Side-chain replacements in a minibinder against a bacterial Roadblock/LAMTOR2 domain-containing protein

The binder covered a mostly helical surface of its target, a bacterial Roadblock/LAMTOR2 domain-containing protein. Alanine, methionine and leucine lay there among positively charged side chains, and neighboring loops added aspartates and another leucine.

Target sequence: MAKLDQLIREIQTELGADFLYMEVVGSDGLSIAGANLTSLDVAAVAARLTMVVKLAGKVADKLNLGEVEENLITVDKGYSLMHELGDGSYFVVLGLARDAALGVARMLMKDYSEQLWDAIPR

Starting binder, 66 residues: SSDFIEVRVLAEVVDEGVAIARRRAAEGDPEEAEEIIRKFMRLFDQFLDGEISFDEAVDRVRALVQ

A model of the two together, with the target as the first chain:
Amino acid sequence: MAKLDQLIREIQTELGADFLYMEVVGSDGLSIAGANLTSLDVAAVAARLTMVVKLAGKVADKLNLGEVEENLITVDKGYSLMHELGDGSYFVVLGLARDAALGVARMLMKDYSEQLWDAIPR
Amino acid sequence: SSDFIEVRVLAEVVDEGVAIARRRAAEGDPEEAEEIIRKFMRLFDQFLDGEISFDEAVDRVRALVQ
């Protein structure tokens, strides 16, 4: 847990003003760690986006597209980037400002993915 | 097709249930709210995997929030 919190703080620092929230979410829909600079109810965000991730996985399976790595929701107020960890039993949701550089965020998710997965108590 | 409609309706039923569970957490029972959400996701998985029917999944989700 302390390592997971440290990794989240590192990502928050790298993103600076672009960072809105980050949650590490299990397939049970519950967040186990995160940071939130918004007024959002992150427990509701976690549960709701878990359904999005599960449905995307089912669609990819039905269409024989391979494993889902990322989901992205682009809205007026920003981005919600979801990145699967390890065997897909956990994912990250990363909330970003609308003017964020998605390439940087994607690079951070790639660079931190293994460390985040290894830091999950399981 | 009917599969898409059922998935969408079930997701909406679960979303309403999440709102209710979050209100219960705000009223001072956060562990019950977490357990209910965990059960929602199990039911959603079971439906997506074909283990239970649409009607059974809806009935069970609604029962959890009553």
């Amino acid at each position: 847990m302390a390592k997971l919190d440290q990794l989240i703080r590192e990502i928050q620092t790298e993103l600076g003003a672009d960072f809105l929230y980050m949650e590490v979410v299990g397939s049970d829909g519950l967040s186990i760690a995160g940071a939130n600079l918004t007024s959002l109810d992150v427990a509701a965000v976690a549960a709701r986006l878990t359904m999005v991730v599960k449905l995307a996985g089912k669609v990819a399976d039905k269409l024989n597209l391979g494993e889902v790595e990322e989901n992205l929701i682009t809205v007026d107020k920003g981005y919600s980037l979801m990145h699967e960890l390890g065997d897909g039993s956990y994912f990250v949701v990363l909330g970003l400002a609308r003017d964020a550089a998605l390439g940087v965020a994607r690079m951070l998710m790639k660079d931190y993915s293994e460390q985040l997965w290894d830091a999950i108590p399981r | 097709s009917s599969d898409f409609i059922e998935v969408r309706v079930l997701a909406e039923v679960v979303d309403e249930g999440v709102a209710i569970a979050r209100r219960r957490a705000a009223e001072g029972d956060p562990e019950e709210a977490e357990e209910i959400i965990r059960k929602f996701m199990r039911l959603f998985d079971q439906f997506l995997d074909g283990e239970i029917s649409f009607d059974e999944a809806v009935d069970r989700v609604r029962a959890l929030v009553q």

Binder helix 1 ran along the target from K62 past L55, M51 and R48 to D41. Helix 2 reached from the target's loop at D28 and L30 across M51 to K54 and K58. All structures and effects came from comparing predicted complexes, and none was measured. Each mutant was made from, and judged against, the best design so far, called the incumbent.

The first mutant changed E to T at position 34 in helix 2, where glutamate rested against the target's L30. Computed binding went down. Threonine still touched L30, but binder V18 lost target A47 and binder M41 lost target K54. Threonine branches close to the backbone and may have suited the helix less well.

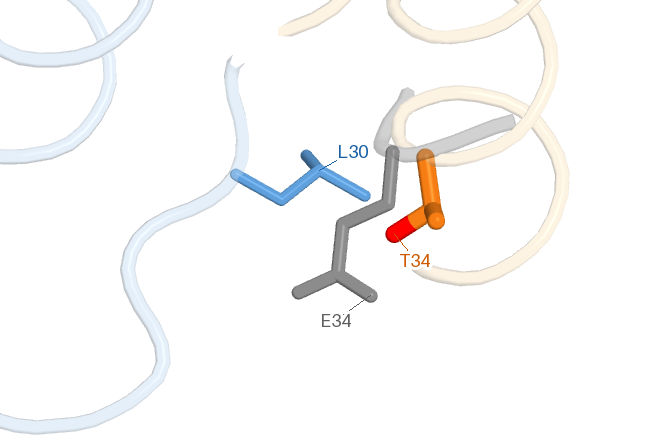
E to T at position 34, with the old side chain in gray, the new one in orange and target L30 in blue. Each close-up shows one of several predicted models, with close polar atoms joined by dashes; the text counts only contacts that most of the models share.

Further along helix 2, D to S at position 45 replaced an aspartate that formed a salt bridge with target K54. This was predicted to destabilize the complex. Serine made a hydrogen bond to the lysine, probably a poor substitute for paired charges, and helix 1 lost some packing.

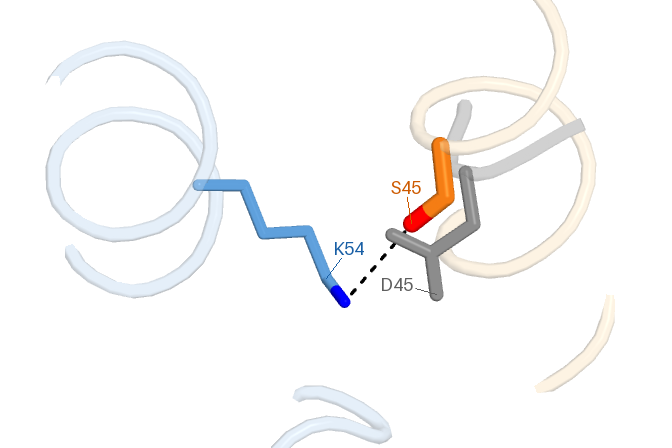
D to S at position 45, beside target K54.

Binder L48, also in helix 2, lay against target K54 and made a backbone hydrogen bond to K58. The replacement of L with N at position 48 was expected to hurt. The mutant could not be placed reliably on the target, so its contacts offered no explanation.

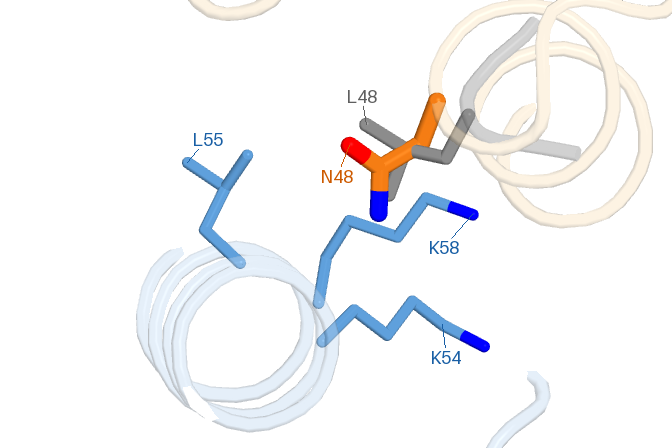
L to N at position 48, with target K54, L55 and K58.

In helix 1, V to A at position 7 shortened a side chain that touched target L55. Computed binding went up, and this mutant became the incumbent. Alanine kept the L55 contact, while binder M41 gained one with target G29. Being small and favorable in helices, alanine may have let the binder settle more comfortably.

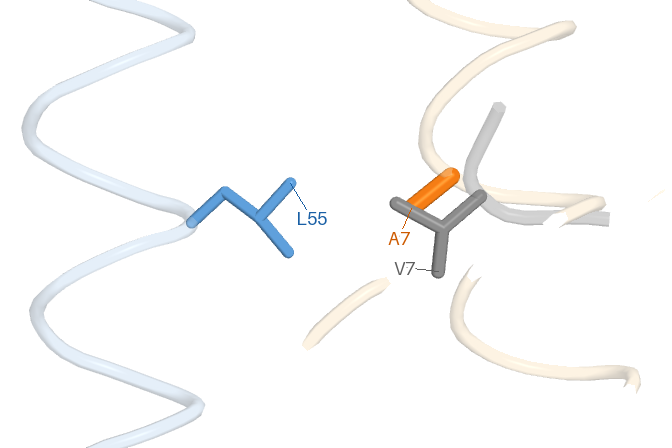
V to A at position 7, facing target L55.

Next, E to L at position 34 exchanged the glutamate beside target L30 for a hydrophobic residue. Computed binding fell sharply. Leucine still met L30, so the contacts did not explain the drop. Since threonine also fared poorly, the glutamate's charge may have mattered, perhaps by steadying binder R38 one turn away.

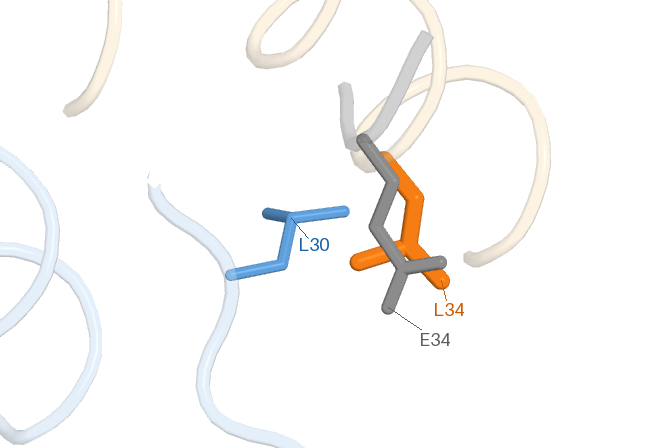
E to L at position 34, next to target L30.

The replacement of V with L at position 14 enlarged a helix 1 residue that sat against target M51. It was predicted to destabilize the complex. Leucine kept that contact and the binder gained packing around target D41 and A44, but binder A7 and L48 lost target L55, and binder A11 lost target M51. The extra bulk may have tilted the binder toward one end of the site.

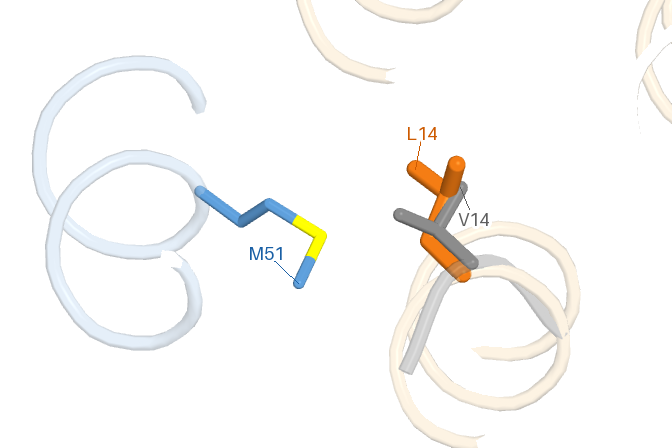
V to L at position 14, against target M51.

Binder M41 in helix 2 spanned the target's loop, at D28 and G29, and its helix, at A47, T50, M51 and K54. With M to F at position 41, computed binding went down. The ring reached the same residues, yet binder F4 and L48 both came away from target L55. A flexible methionine probably filled this space without displacing the rest of the binder.

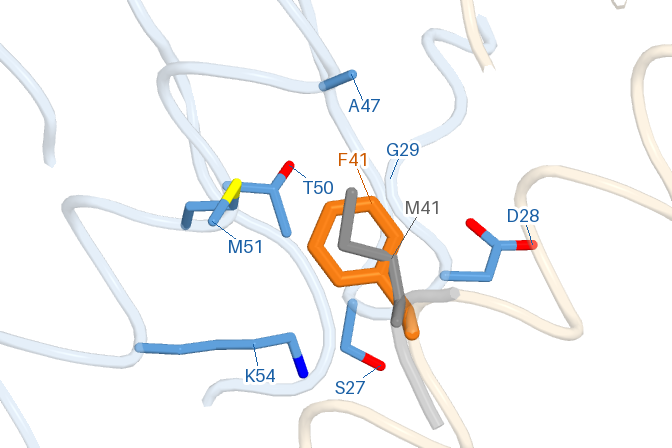
M to F at position 41, among target S27, D28, G29, A47, T50, M51 and K54.

Within helix 1, A to P at position 11 altered another neighbor of target M51. The replacement was expected to hurt badly. Proline made no lasting target contact, and despite gains elsewhere, helix 1 lost packing against target L55 and R48. Proline lacks the backbone amide hydrogen that a helix needs, so it likely distorted this one.

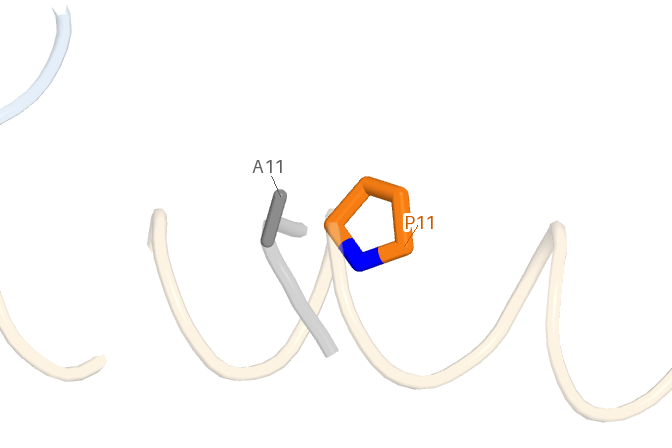
A to P at position 11, with the old binder laid onto the new pose.

In helix 2, R to N at position 38 removed an arginine that lay across target D28 and L30 and formed a salt bridge with D28. Computed binding dropped steeply. No trustworthy arrangement of the complex emerged, though a short, neutral asparagine would presumably lack both the reach and the charge to hold that loop.

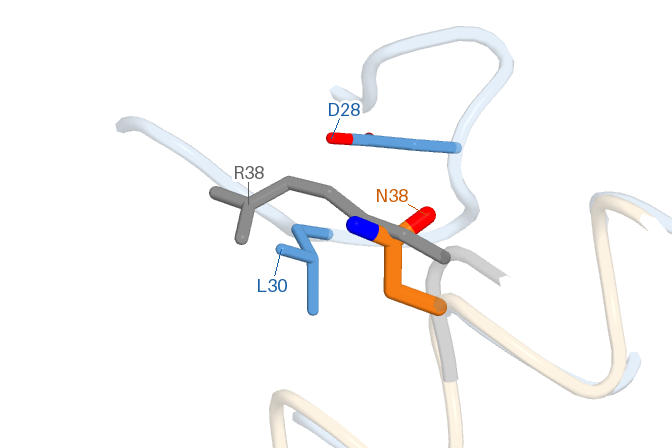
R to N at position 38, with target D28 and L30.

Near the start of helix 1, D to F at position 3 put an aromatic ring in place of a salt bridge to target K62. This was predicted to stabilize the complex greatly, and the mutant, which also carried A7, became the incumbent. Phenylalanine lay against target K58 and K62. Lysine has a long hydrocarbon stem beneath its charge, and covering those stems may have been worth more than an exposed ion pair.

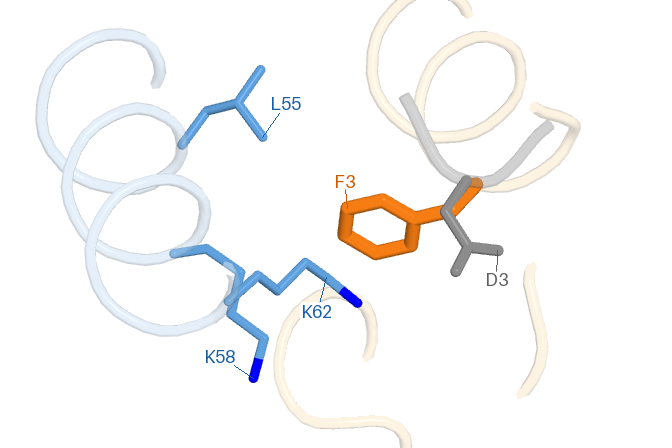
D to F at position 3, with target L55, K58 and K62.

Binder D15 in helix 1 touched target R48 and paired with its charge. After the replacement of D with G at position 15, computed binding went down. Glycine met R48 only through a backbone hydrogen bond. The missing salt bridge was the likely cost, possibly along with a looser helix.

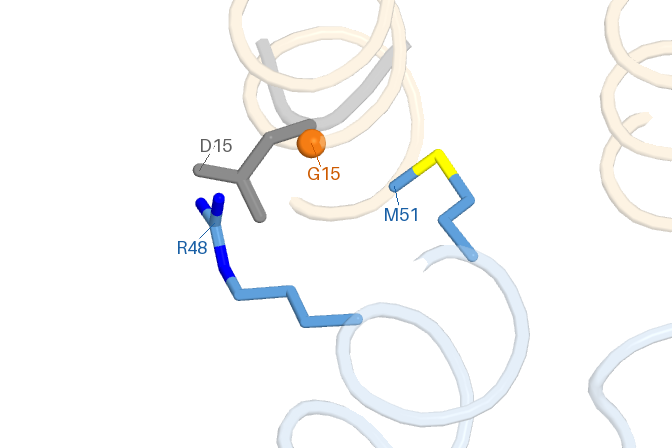
D to G at position 15, near target R48 and M51.

In helix 3, D to A at position 59 changed a residue with no persistent target contact. Computed binding stayed about level, and the incumbent was kept. Alanine also stayed clear of the target, which probably explained the indifference, although binder F3 picked up a contact with target L55.

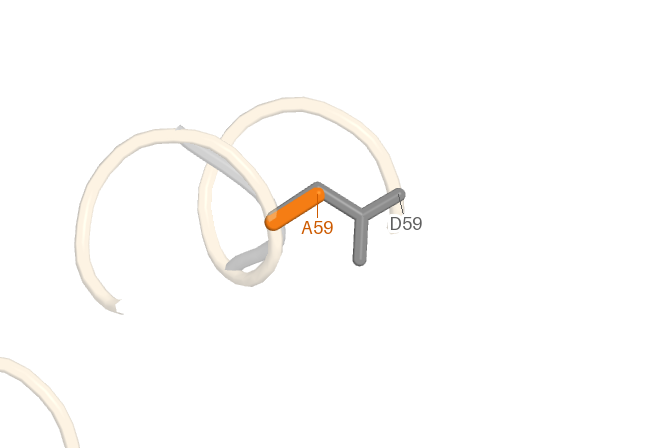
D to A at position 59, with no target residue close enough to draw.

The change of A to D at position 19 added a charge to helix 1, where alanine had no regular partner on the target. It was expected to hurt. Aspartate formed a salt bridge with target R48, but helix 2 lost packing against target G29, L30 and L55. The new attraction may have drawn the binder out of a better fit.

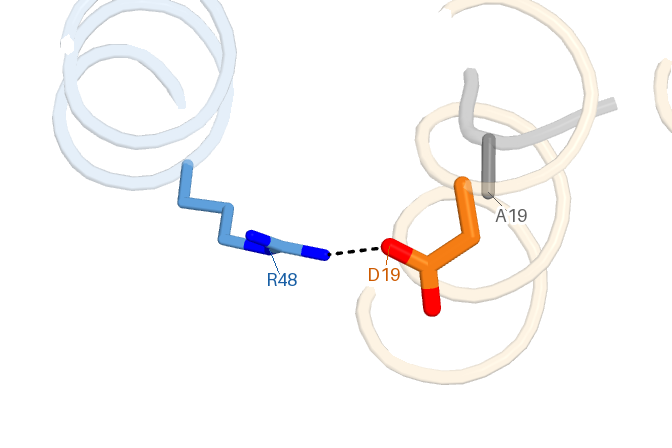
A to D at position 19, beside target R48.

Binder G17 in helix 1 likewise had no consistent target contact. The replacement of G with L at position 17 was predicted to destabilize the complex severely. Leucine did not engage the target, but the helix's contacts shifted, with binder F3 leaving target K58 and K62 for L55. The larger side chain may have crowded the binder's own fold.

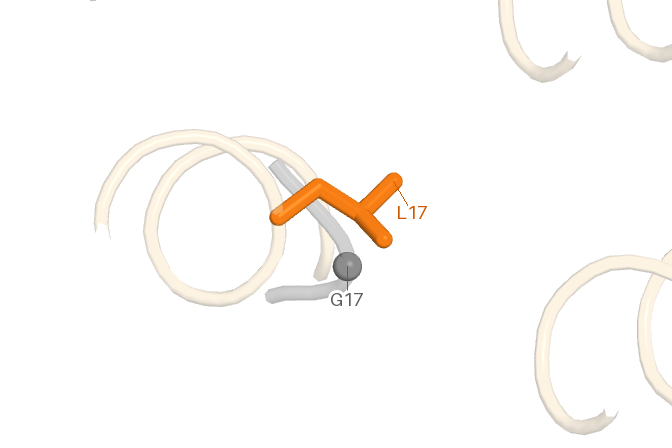
G to L at position 17, with no target residue near enough to show.

In helix 2, F to I at position 44 removed a ring that covered target M51 and K54. Computed binding went far down. Isoleucine reached only M51, while binder A11 lost target M51 and binder L48 lost target L55. The broad ring apparently spanned a space that a shorter, branched side chain could not.

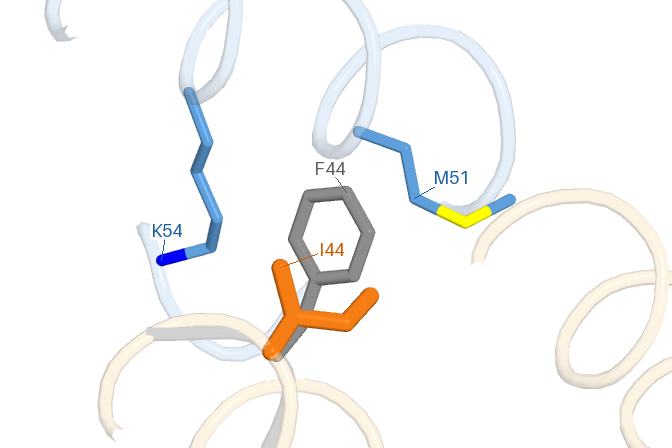
F to I at position 44, with target M51 and K54.

Another mutant, D to A at position 15, again replaced the aspartate paired with target R48. This was expected to hurt. Alanine still touched R48 and binder E12 took up a salt bridge with it, but binder F3 lost target K58 and binder F4 lost target V59. Because alanine favors helices, flexibility alone seemed unlikely to explain both results here, which pointed to a need for the charge at this spot.

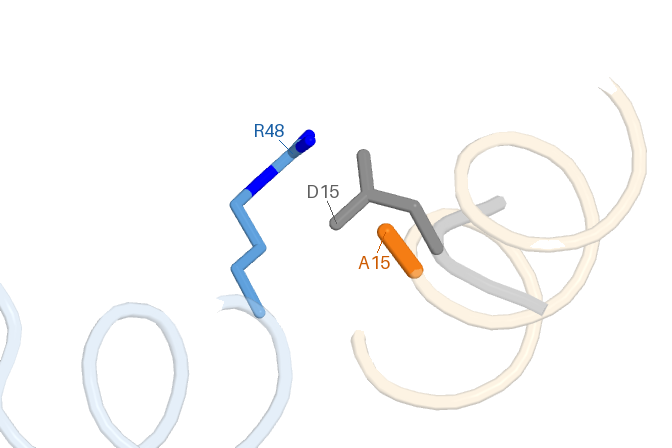
D to A at position 15, facing target R48.

In the incumbent, binder L48 rested on target K54 and L55 and retained its backbone hydrogen bond to K58. With L to D at position 48, computed binding fell a long way. Aspartate formed a salt bridge with K58 but gave up K54 and L55, and binder F4 also lost target L55. The ion pair seemingly could not repay the lost hydrophobic packing.

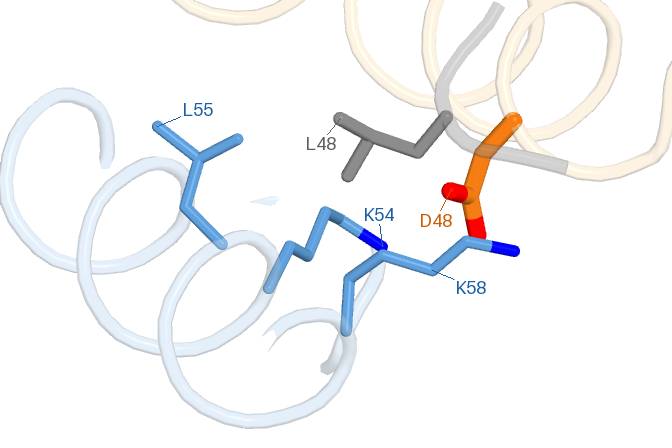
L to D at position 48, near target K54, L55 and K58.

Back in helix 1, V to G at position 18 took away a side chain that sat on target A47. The replacement was expected to hurt. Glycine held no lasting contact with the target. Binder R22 gained packing against target A43 and A44 but came near the like charge of target R48, while binder M41 lost target G29 and binder L48 lost target L55. Valine probably both filled the space over A47 and kept the helix firmer than glycine could.

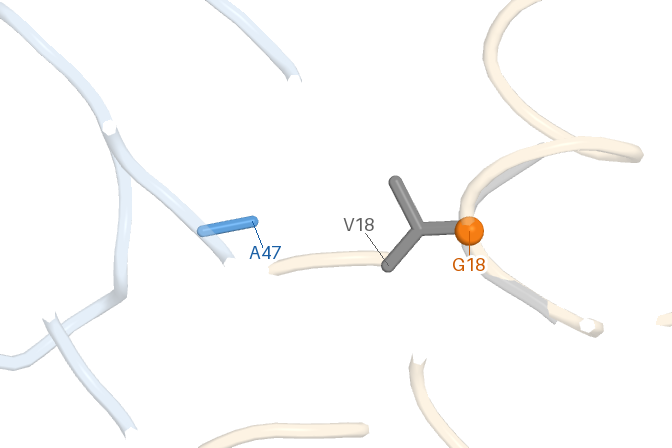
V to G at position 18, facing target A47.

The replacement of L with Y at position 48 put a larger side chain where the helix 2 leucine met target K54, L55 and K58. It was predicted to destabilize the complex strongly. Tyrosine kept K54 and L55, but the backbone hydrogen bond to K58 disappeared and binder F44 lost target K54. Together with asparagine and aspartate, this suggested that both leucine's size and its nonpolar character mattered.

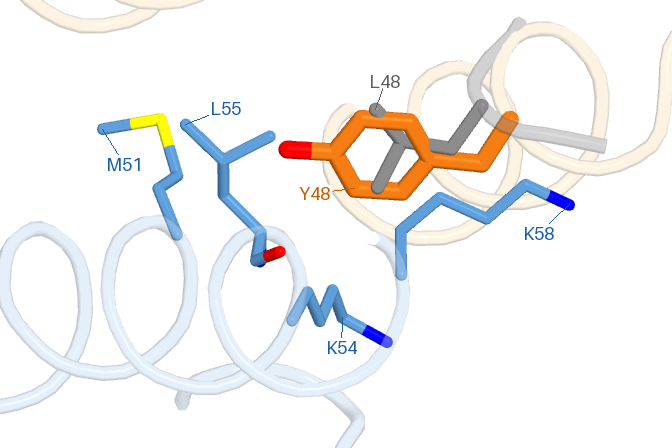
L to Y at position 48, with target M51, K54, L55 and K58.

The best design overall carried two replacements, V to A at position 7 and D to F at position 3. Its computed binding was far above that of the starting binder, and its interface was predicted with confidence.

Final binder: SSFFIEARVLAEVVDEGVAIARRRAAEGDPEEAEEIIRKFMRLFDQFLDGEISFDEAVDRVRALVQ

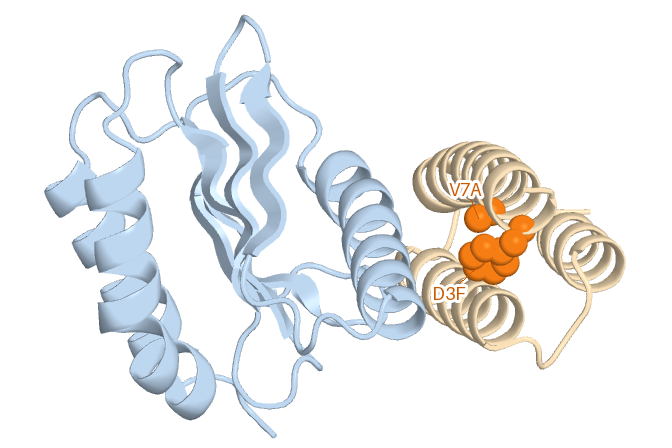
The whole final complex, with the target in pale blue, the binder in pale orange and the changed side chains, F3 and A7, as orange spheres.

Against this target, the predictions favored a closely fitted nonpolar center over target M51, L55 and the stem of K54. Binder helix 2 supplied it with a flexible methionine at position 41, an aromatic ring at 44 and a leucine at 48. Helix 1 did best with compact side chains, alanine at 7 and 11 and valine at 14 and 18. Larger rings suited the start of that helix, where binder F3 covered target K58 and K62 and binder F4, which was never varied, lay on target L55 and V59.

Around that center, the predictions favored keeping the charges of binder D15, R38 and D45 opposite target R48, D28 and K54, respectively, along with binder E34 beside target L30. Binder R22 and D49 also formed salt bridges, with target D41 and K58, but their importance went untested. The predictions argued against extra bulk at binder positions 14, 17, 41 and 48, against introducing proline or glycine on the contact face of helix 1, and against new salt bridges that came at the expense of existing packing.